Q: The target is autophagy-related protein 101 from Dacrymycetaceae, possibly just one domain of it, and the binder is a 63-residue miniprotein.
Target sequence: MEPNSPITVNLDLVVERPAGKDALRALLHLILFHRLFGCIKPRTTEIFDLTLPAVDEPEIDNLVNIKIDSFWRTLESSANSRAEMVIIFSEKRTKKSWFSSNEEEIPWEKWVIDAQLATRTEPSQRNSPSNSTTRLYLQRCMQRVLEHVDEKRDAVPPIQTQTLSPFPMSITVNRVPSADPRSQPAGVRGYGR
Starting binder sequence: MKKKINLEKTKEFMIEQFIQWLKHSNPGDEGKELIKDYKKFLKIFLKVLKKLLKELKKEEKKK

Predicted complex (target, then binder):
Amino acid sequence: MEPNSPITVNLDLVVERPAGKDALRALLHLILFHRLFGCIKPRTTEIFDLTLPAVDEPEIDNLVNIKIDSFWRTLESSANSRAEMVIIFSEKRTKKSWFSSNEEEIPWEKWVIDAQLATRTEPSQRNSPSNSTTRLYLQRCMQRVLEHVDEKRDAVPPIQTQTLSPFPMSITVNRVPSADPRSQPAGVRGYGR
Amino acid sequence: MKKKINLEKTKEFMIEQFIQWLKHSNPGDEGKELIKDYKKFLKIFLKVLKKLLKELKKEEKKK
Repeated sequence: MEPNSPITVNLDLVVERPAGKDALRALLHLILFHRLFGCIKPRTTEIFDLTLPAVDEPEIDNLVNIKIDSFWRTLESSANSRAEMVIIFSEKRTKKSWFSSNEEEIPWEKWVIDAQLATRTEPSQRNSPSNSTTRLYLQRCMQRVLEHVDEKRDAVPPIQTQTLSPFPMSITVNRVPSADPRSQPAGVRGYGR
Repeated sequence: MKKKINLEKTKEFMIEQFIQWLKHSNPGDEGKELIKDYKKFLKIFLKVLKKLLKELKKEEKKK
């Protein structure tokens, strides 16, 4: 059996109120637009002064909203003001084992969005055209998404089904363990790497 | 390799993936119309992505 470590894309994003939740939603839609092959209905969405592609499917919109709501709540409730969202795309393989109907899901691509809610001491920056930190990180993440999908075209497995999403997809929201400054550069982490 | 983003190749790839998807739906002559419609949609999004990429590069150079 050959090793099947999925390609992992790490996206780091610092977000601010009030547009931070919408920025995370836009980023997730951009990823899905490039990975939900099949009969997708493309649309555009806008955030800040950016126009982005997105997926116009009710099931996908609902899933995205549910997961982004969970992501945002986790981000707001966490003591370190951090949360992560993990998106995994898999392919189904039929194992020709014993009874021929044993399906296995083999991950081929993993996205990790590591979000941090900015701590503000100044008044609201809503009138700023960017939530300037949020916009900056969103643009960087979007560039990384476009670079990855262009560079790793050949990593996409052959499409074997005509479903709305030919690759099984999971979206998980996790708390990020407290990354105490004292433990982050400490020797324990050096050994674990 | 670390190459600059090629949106035309990305568009061509998305068309190829859509065609692969259609093969599983037994498309016949209707498949040609679906491919044509999908290509039209991707032209719109190619314009959107080109605009986004220009904005990203402009911000990168300012830094």
What kind of protein is the target, and where does the binder sit?

A: It is a component of the machinery that starts autophagy, the cell's self-recycling process. The site mixes greasy and charged surface. Phe33, Phe37, Pro42, Leu50, Pro53, Leu146, Val156 and Ile159 supply the greasy part, while Asp49, Arg135, Glu147, Asp150 and Arg153 supply charge. The binder lays two helices across it: helix 1 runs toward the loop around Ile159, and helix 2 lies along Phe33, Pro53 and the target helix containing Arg135 and Met142. Both the structures and the binding outcomes discussed here are computed, not measured.

Q: I'm worried Lys4Pro/Gln17Asn might wreck binding. Should I be?

A: No, it is predicted to leave binding about the same, so the parent sequence stays as it is. Gln17, on helix 1, rests against the target's Phe37 and Ile159, and Asn17 still touches both. Lys4, in the leading loop, only grazes Asp150, as does Pro4. Asparagine is shorter but equally polar, which may be why the swap is tolerated.

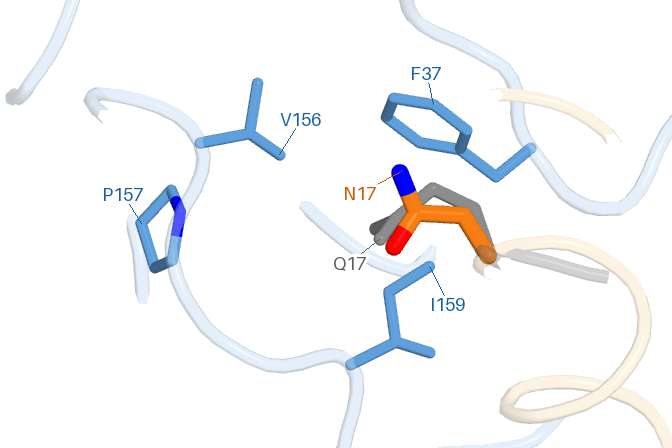
Gln17Asn on the binder, with the old side chain in gray, the new one in orange, and the target's Phe37, Val156, Pro157 and Ile159 in blue. These views use one predicted model apiece and draw its polar contacts as dashes; some don't hold up in repeat predictions, and the text doesn't count them.

Q: Would Ile5Asn/Gln20Tyr/Phe41Val tighten or loosen the grip on the target?

A: Loosen it, according to the predictions, so none of the three is kept. In the parent sequence, Ile5 in the leading loop nestles against the target's Leu146, Glu147 and Asp150. Phe41, on helix 2, covers Pro42, and Gln20, on helix 1, sits at the edge of Ile159. The mutant's own contacts can't be modelled reliably. Putting polar asparagine in a greasy spot may contribute, but the three mutations can't be separated.

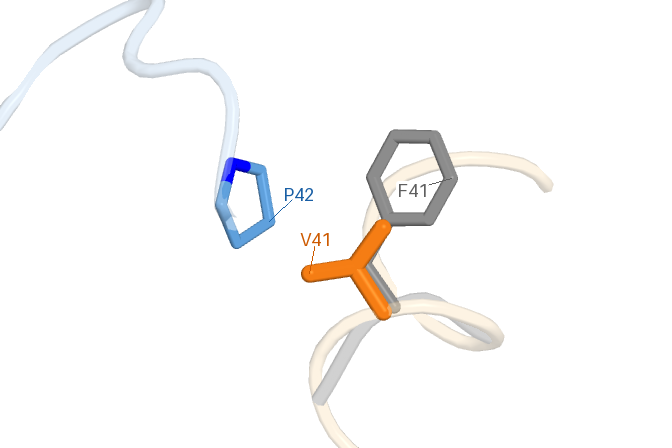
Phe41Val on the binder, laid onto the earlier design's pose beside the target's Pro42.

Q: Give a verdict on His24Tyr: tighter, looser, or same binding?

A: About the same, by prediction, and the parent sequence is unchanged. His24, near the end of helix 1, hydrogen-bonds to the backbone of the target's Ile159 and lies against Ile159, Gln160, Thr161 and Gln162. Tyr24 loses the hydrogen bond and the Ile159 contact but keeps the other three. Another aromatic ring may cover enough of this loop to make up for the loss.

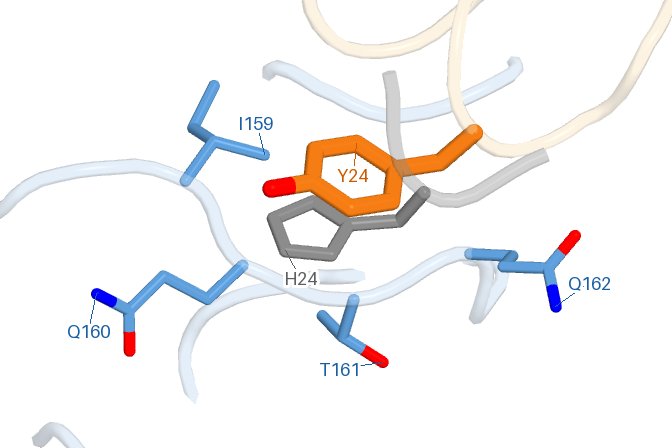
His24Tyr on the binder, beside the target's Ile159, Gln160, Thr161 and Gln162.

Q: Hypothetically, would Phe45Met/Leu56Val make this binder worse at binding the target or better?

A: Better, the predictions say, and both mutations enter the parent sequence. Phe45, in the middle of helix 2, touches the target's Phe33 and Pro53; Met45 holds both and adds Thr44. Further along the helix, Val56 keeps the contacts Leu56 has with Gln139 and Gln143. Methionine is greasy like phenylalanine but more flexible, which may help it fit. Since the two arrive together, neither can claim the gain.

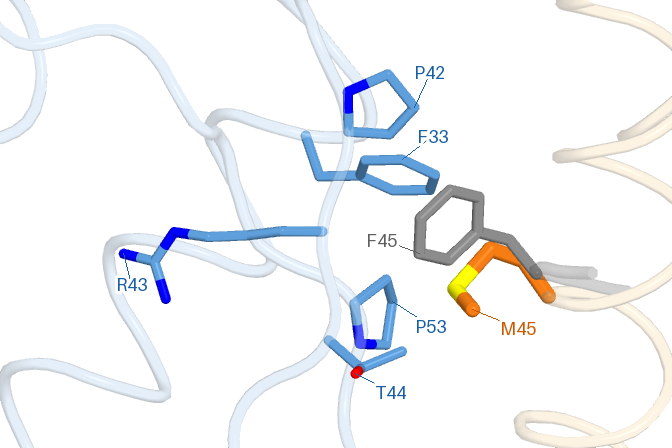
Phe45Met on the binder, beside the target's Phe33, Pro42, Arg43, Thr44 and Pro53.

Q: Is Gln20Glu/Trp21Phe/Phe41Val a gain-of-affinity substitution?

A: No, it is predicted to reduce affinity, and the parent sequence stands. Trp21, on helix 1, spreads over the target's Gly38, Cys39, Ile159, Gln162, Thr163 and Pro166, and hydrogen-bonds to the backbone of Gln162 and Thr163. Phe41 covers Pro42, while Gln20 makes only a marginal contact with Ile159. No reliable pose exists for the mutant. Phenylalanine's side chain can't form tryptophan's hydrogen bonds, a plausible part of the loss, though the other two mutations may share the blame.

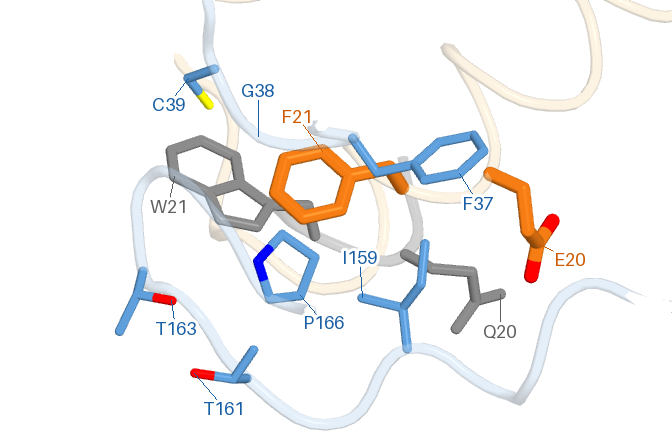
Trp21Phe and Gln20Glu on the binder, beside the target's Phe37, Gly38, Cys39, Ile159, Thr161, Thr163 and Pro166.

Q: I'm worried Met14His/Glu59Asn might wreck binding. Should I be?

A: No, binding is predicted to hold about level, and neither mutation is adopted. Met14, on helix 1, contacts the target's Phe33 and His34; His14 keeps both, reaches Phe37 and hydrogen-bonds to His34. Glu59, late in helix 2, has no steady partner in this parent sequence, whereas Asn59 touches Leu136 and hydrogen-bonds to Gln139. Trp21 loses Pro166 meanwhile. The contacts don't explain why these additions bring no predicted gain.

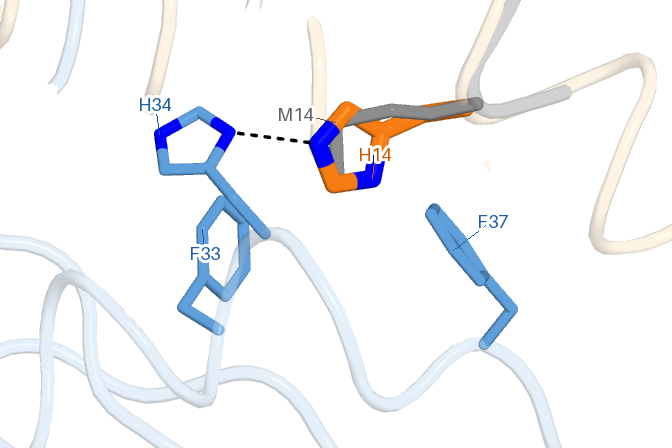
Met14His on the binder, beside the target's Phe33, His34 and Phe37.

Q: Would Ile5Val/Thr10Gly tighten or loosen the grip on the target?

A: Loosen it, by prediction, so the parent sequence keeps Ile5 and Thr10. Ile5 lies against the target's Leu146, Glu147 and Asp150, and Thr10, early in helix 1, hydrogen-bonds to Asp150. The model gives no dependable contacts for the mutant. Glycine has no side chain to replace threonine's hydrogen bond, and valine is smaller than isoleucine. Either change could matter, and the pair doesn't show which.

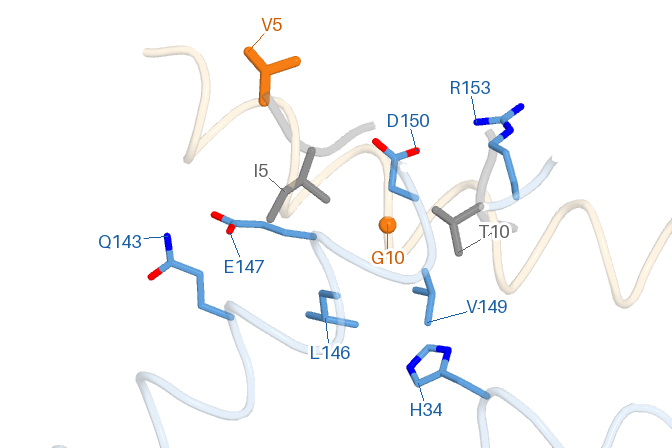
Ile5Val and Thr10Gly on the binder, beside the target's His34, Gln143, Leu146, Glu147, Val149, Asp150 and Arg153.

Q: Give a verdict on Phe13Glu: tighter, looser, or same binding?

A: Much looser, in the predictions, and it is not kept. Phe13, on helix 1, sits against the target's Phe37, Arg153 and Val156. With Glu13, the binder has no reliable pose. This mutation stands alone, so the predicted loss belongs to it. A charged side chain probably suits Phe37 and Val156 poorly, and having Arg153 nearby doesn't appear to compensate.

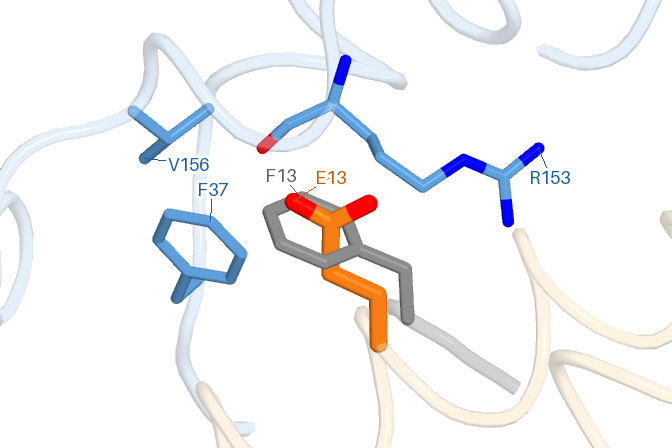
Phe13Glu on the binder, beside the target's Phe37, Arg153 and Val156.

Q: Hypothetically, would Tyr38Gln/Glu55Lys/Lys57Gln make this binder worse at binding the target or better?

A: Far better, as predicted, and all three join the parent sequence. Glu55, on helix 2, forms a salt bridge with the target's Arg135. Lys55 instead pairs with Asp49 and lies along Leu50, although it now sits near the like-charged Arg135. Tyr38 has no steady contact, and Gln38 only brushes the target's Gly38 and Ile40. Position 57 touches nothing steadily before or after. The new charge pairing with Asp49 is the clearest candidate for the gain, but the mutations aren't tested separately.

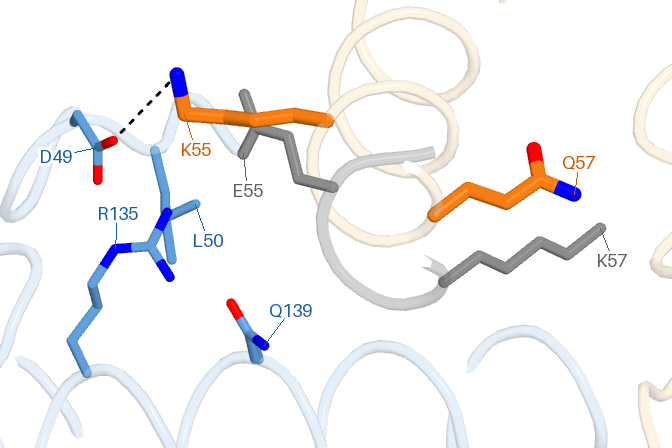
Glu55Lys and Lys57Gln on the binder, beside the target's Asp49, Leu50, Arg135 and Gln139.

Q: Is Leu52Asn a gain-of-affinity substitution?

A: No, it is predicted to reduce affinity, so Leu52 remains. On helix 2, the binder's Leu52 rests on the target's Leu50 and Met142. Asn52 still touches both and gains a hydrogen bond to the backbone of Thr51, while the binder's Val48 loses the target's own Leu52. A polar side chain is probably a poorer match for these greasy neighbors, and the extra hydrogen bond doesn't make up for it.

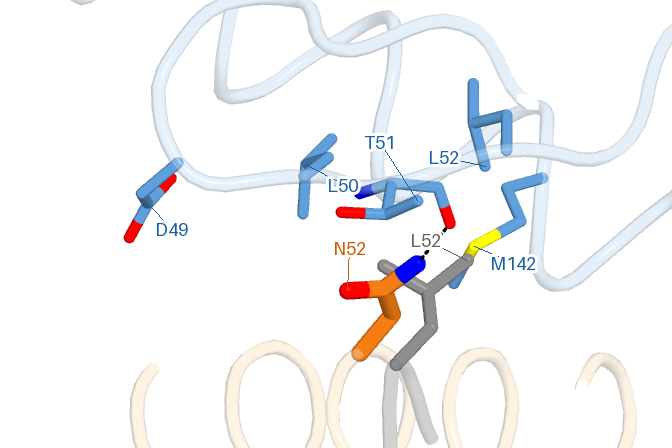
Leu52Asn on the binder, beside the target's Asp49, Leu50, Thr51, Leu52 and Met142.

Q: I'm worried Phe13Val/Trp21Phe/Met45Phe might wreck binding. Should I be?

A: Yes, binding is predicted to become far worse, and the parent sequence is untouched. Phe13 covers the target's Phe37, Arg153 and Val156. Trp21 covers Gly38, Cys39, Ile159, Gln162 and Pro166, with a hydrogen bond to the backbone of Thr163. Met45 meets Phe33, Pro42, Thr44 and Pro53. The mutant has no trustworthy pose. Valine is smaller and lacks phenylalanine's ring, so lost coverage at position 13 may contribute, but the three effects remain tangled.

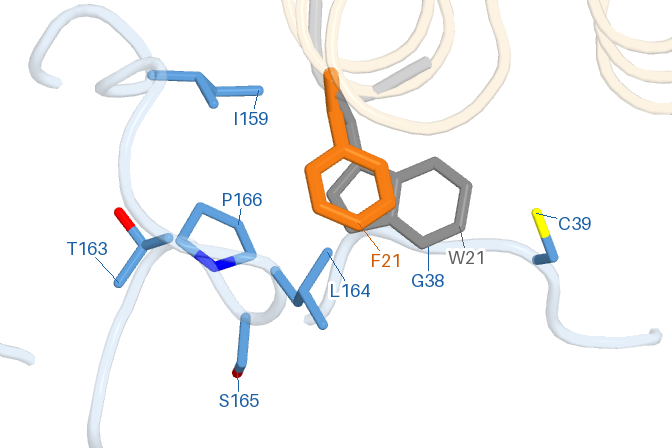
Trp21Phe on the binder, beside the target's Gly38, Cys39, Ile159, Thr163, Leu164, Ser165 and Pro166.

Q: Would Trp21Gln/Leu53Met/Glu60Arg tighten or loosen the grip on the target?

A: Loosen it greatly, the predictions suggest, so none is carried forward. Of Trp21's many contacts, Gln21 keeps only Ile159, and the hydrogen bond to Thr163's backbone disappears. On helix 2, Met53 keeps Leu146 and adds Gln143, while position 60 stays marginal, near Gln143. Replacing a large aromatic with a small polar side chain is the likeliest reason, though the mutations come as a set.

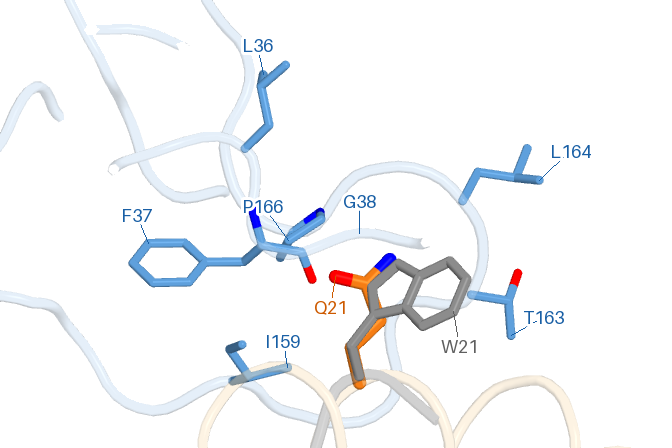
Trp21Gln on the binder, beside the target's Leu36, Phe37, Gly38, Ile159, Thr163, Leu164 and Pro166.

Q: Give a verdict on Phe13Trp/Phe41Ile: tighter, looser, or same binding?

A: About the same, by prediction, and the parent sequence keeps both phenylalanines. Trp13 holds all of Phe13's partners: the target's Phe37, Arg153 and Val156. Ile41 keeps Pro42 and adds Ile40 and Lys41. Elsewhere, Gln17 and His24 lose contact with Ile159. Both replacements stay greasy, and Trp13 stays aromatic, which probably explains the tolerance.

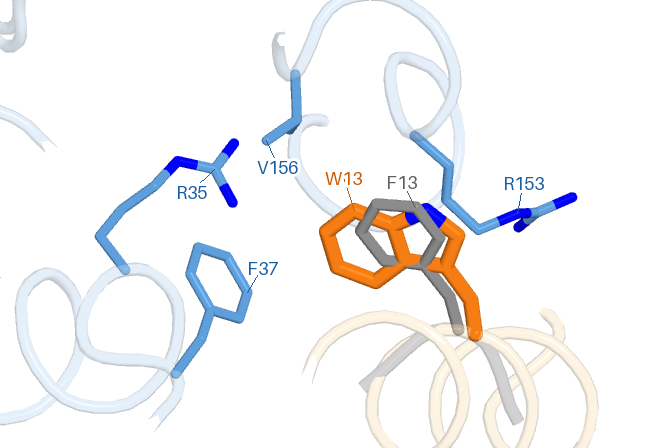
Phe13Trp on the binder, beside the target's Arg35, Phe37, Arg153 and Val156.

Q: Hypothetically, would Ile5Lys make this binder worse at binding the target or better?

A: Far worse, in the predictions, and Ile5 stays. It sits against the target's Leu146, Glu147 and Asp150, and no reliable pose survives with Lys5. The mutation is alone, so the loss is its own. Lysine could in principle attract the two acidic residues, but that apparently doesn't repay the loss of a greasy side chain.

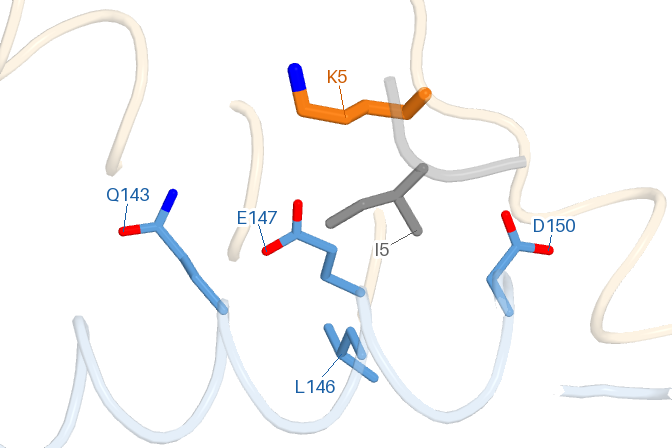
Ile5Lys on the binder, beside the target's Gln143, Leu146, Glu147 and Asp150.

Q: Is Glu60Leu a gain-of-affinity substitution?

A: Yes, affinity is predicted to improve, and Leu60 enters the parent sequence. Glu60, near the end of helix 2, only skims the target's Gln143. Leu60 settles against Gln139 and Arg140, while Val48 gains Thr44 and Leu49 gains His34. As a single mutation, it owns the predicted gain, perhaps because a greasy side chain makes better use of this spot than a charged one.

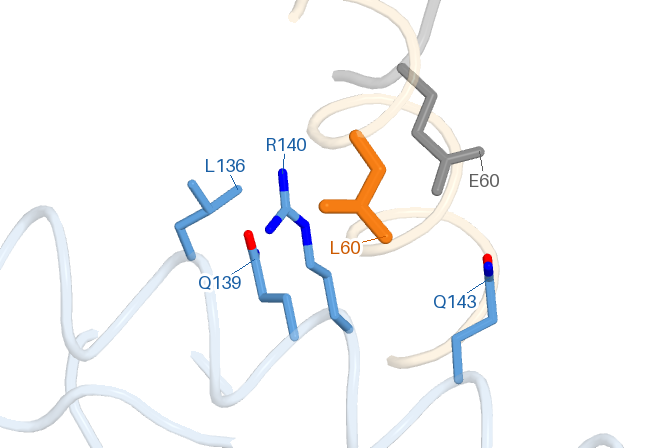
Glu60Leu on the binder, beside the target's Leu136, Gln139, Arg140 and Gln143.

Q: Which design is the best overall?

A: It is this last parent sequence, predicted to bind far better than the starting one. It carries Tyr38Gln, Phe45Met, Glu55Lys, Leu56Val, Lys57Gln and Glu60Leu.
Final binder sequence: MKKKINLEKTKEFMIEQFIQWLKHSNPGDEGKELIKDQKKFLKIMLKVLKKLLKKVQKELKKK

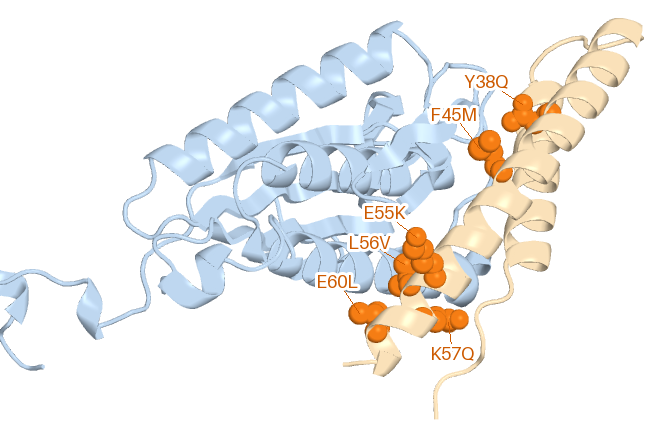
The whole final complex, with the target in pale blue, the binder in pale orange, and the side chains that differ from the start as orange spheres.

Q: So what does this target want from a binder?

A: The predictions favor a greasy side chain at position 5, against Leu146: lysine alone is very costly there, and asparagine and valine appear only in weaker combinations. Position 13 wants a large aromatic facing Phe37 and Val156. Tryptophan seems acceptable, while glutamate is strongly disfavored. Tryptophan looks best kept at position 21, since every set that replaces it is predicted to do worse, though never in isolation.

On helix 2, position 52 favors leucine over asparagine, and position 60 favors leucine over glutamate. Methionine at 45 and lysine at 55, facing Asp49, both arrive with predicted gains, but in company, so their credit is provisional. Positions 17 and 24 look more forgiving. Above all, avoid putting polar or charged side chains against the greasy patches: a new hydrogen bond or a nearby opposite charge doesn't reliably pay for lost greasy contact.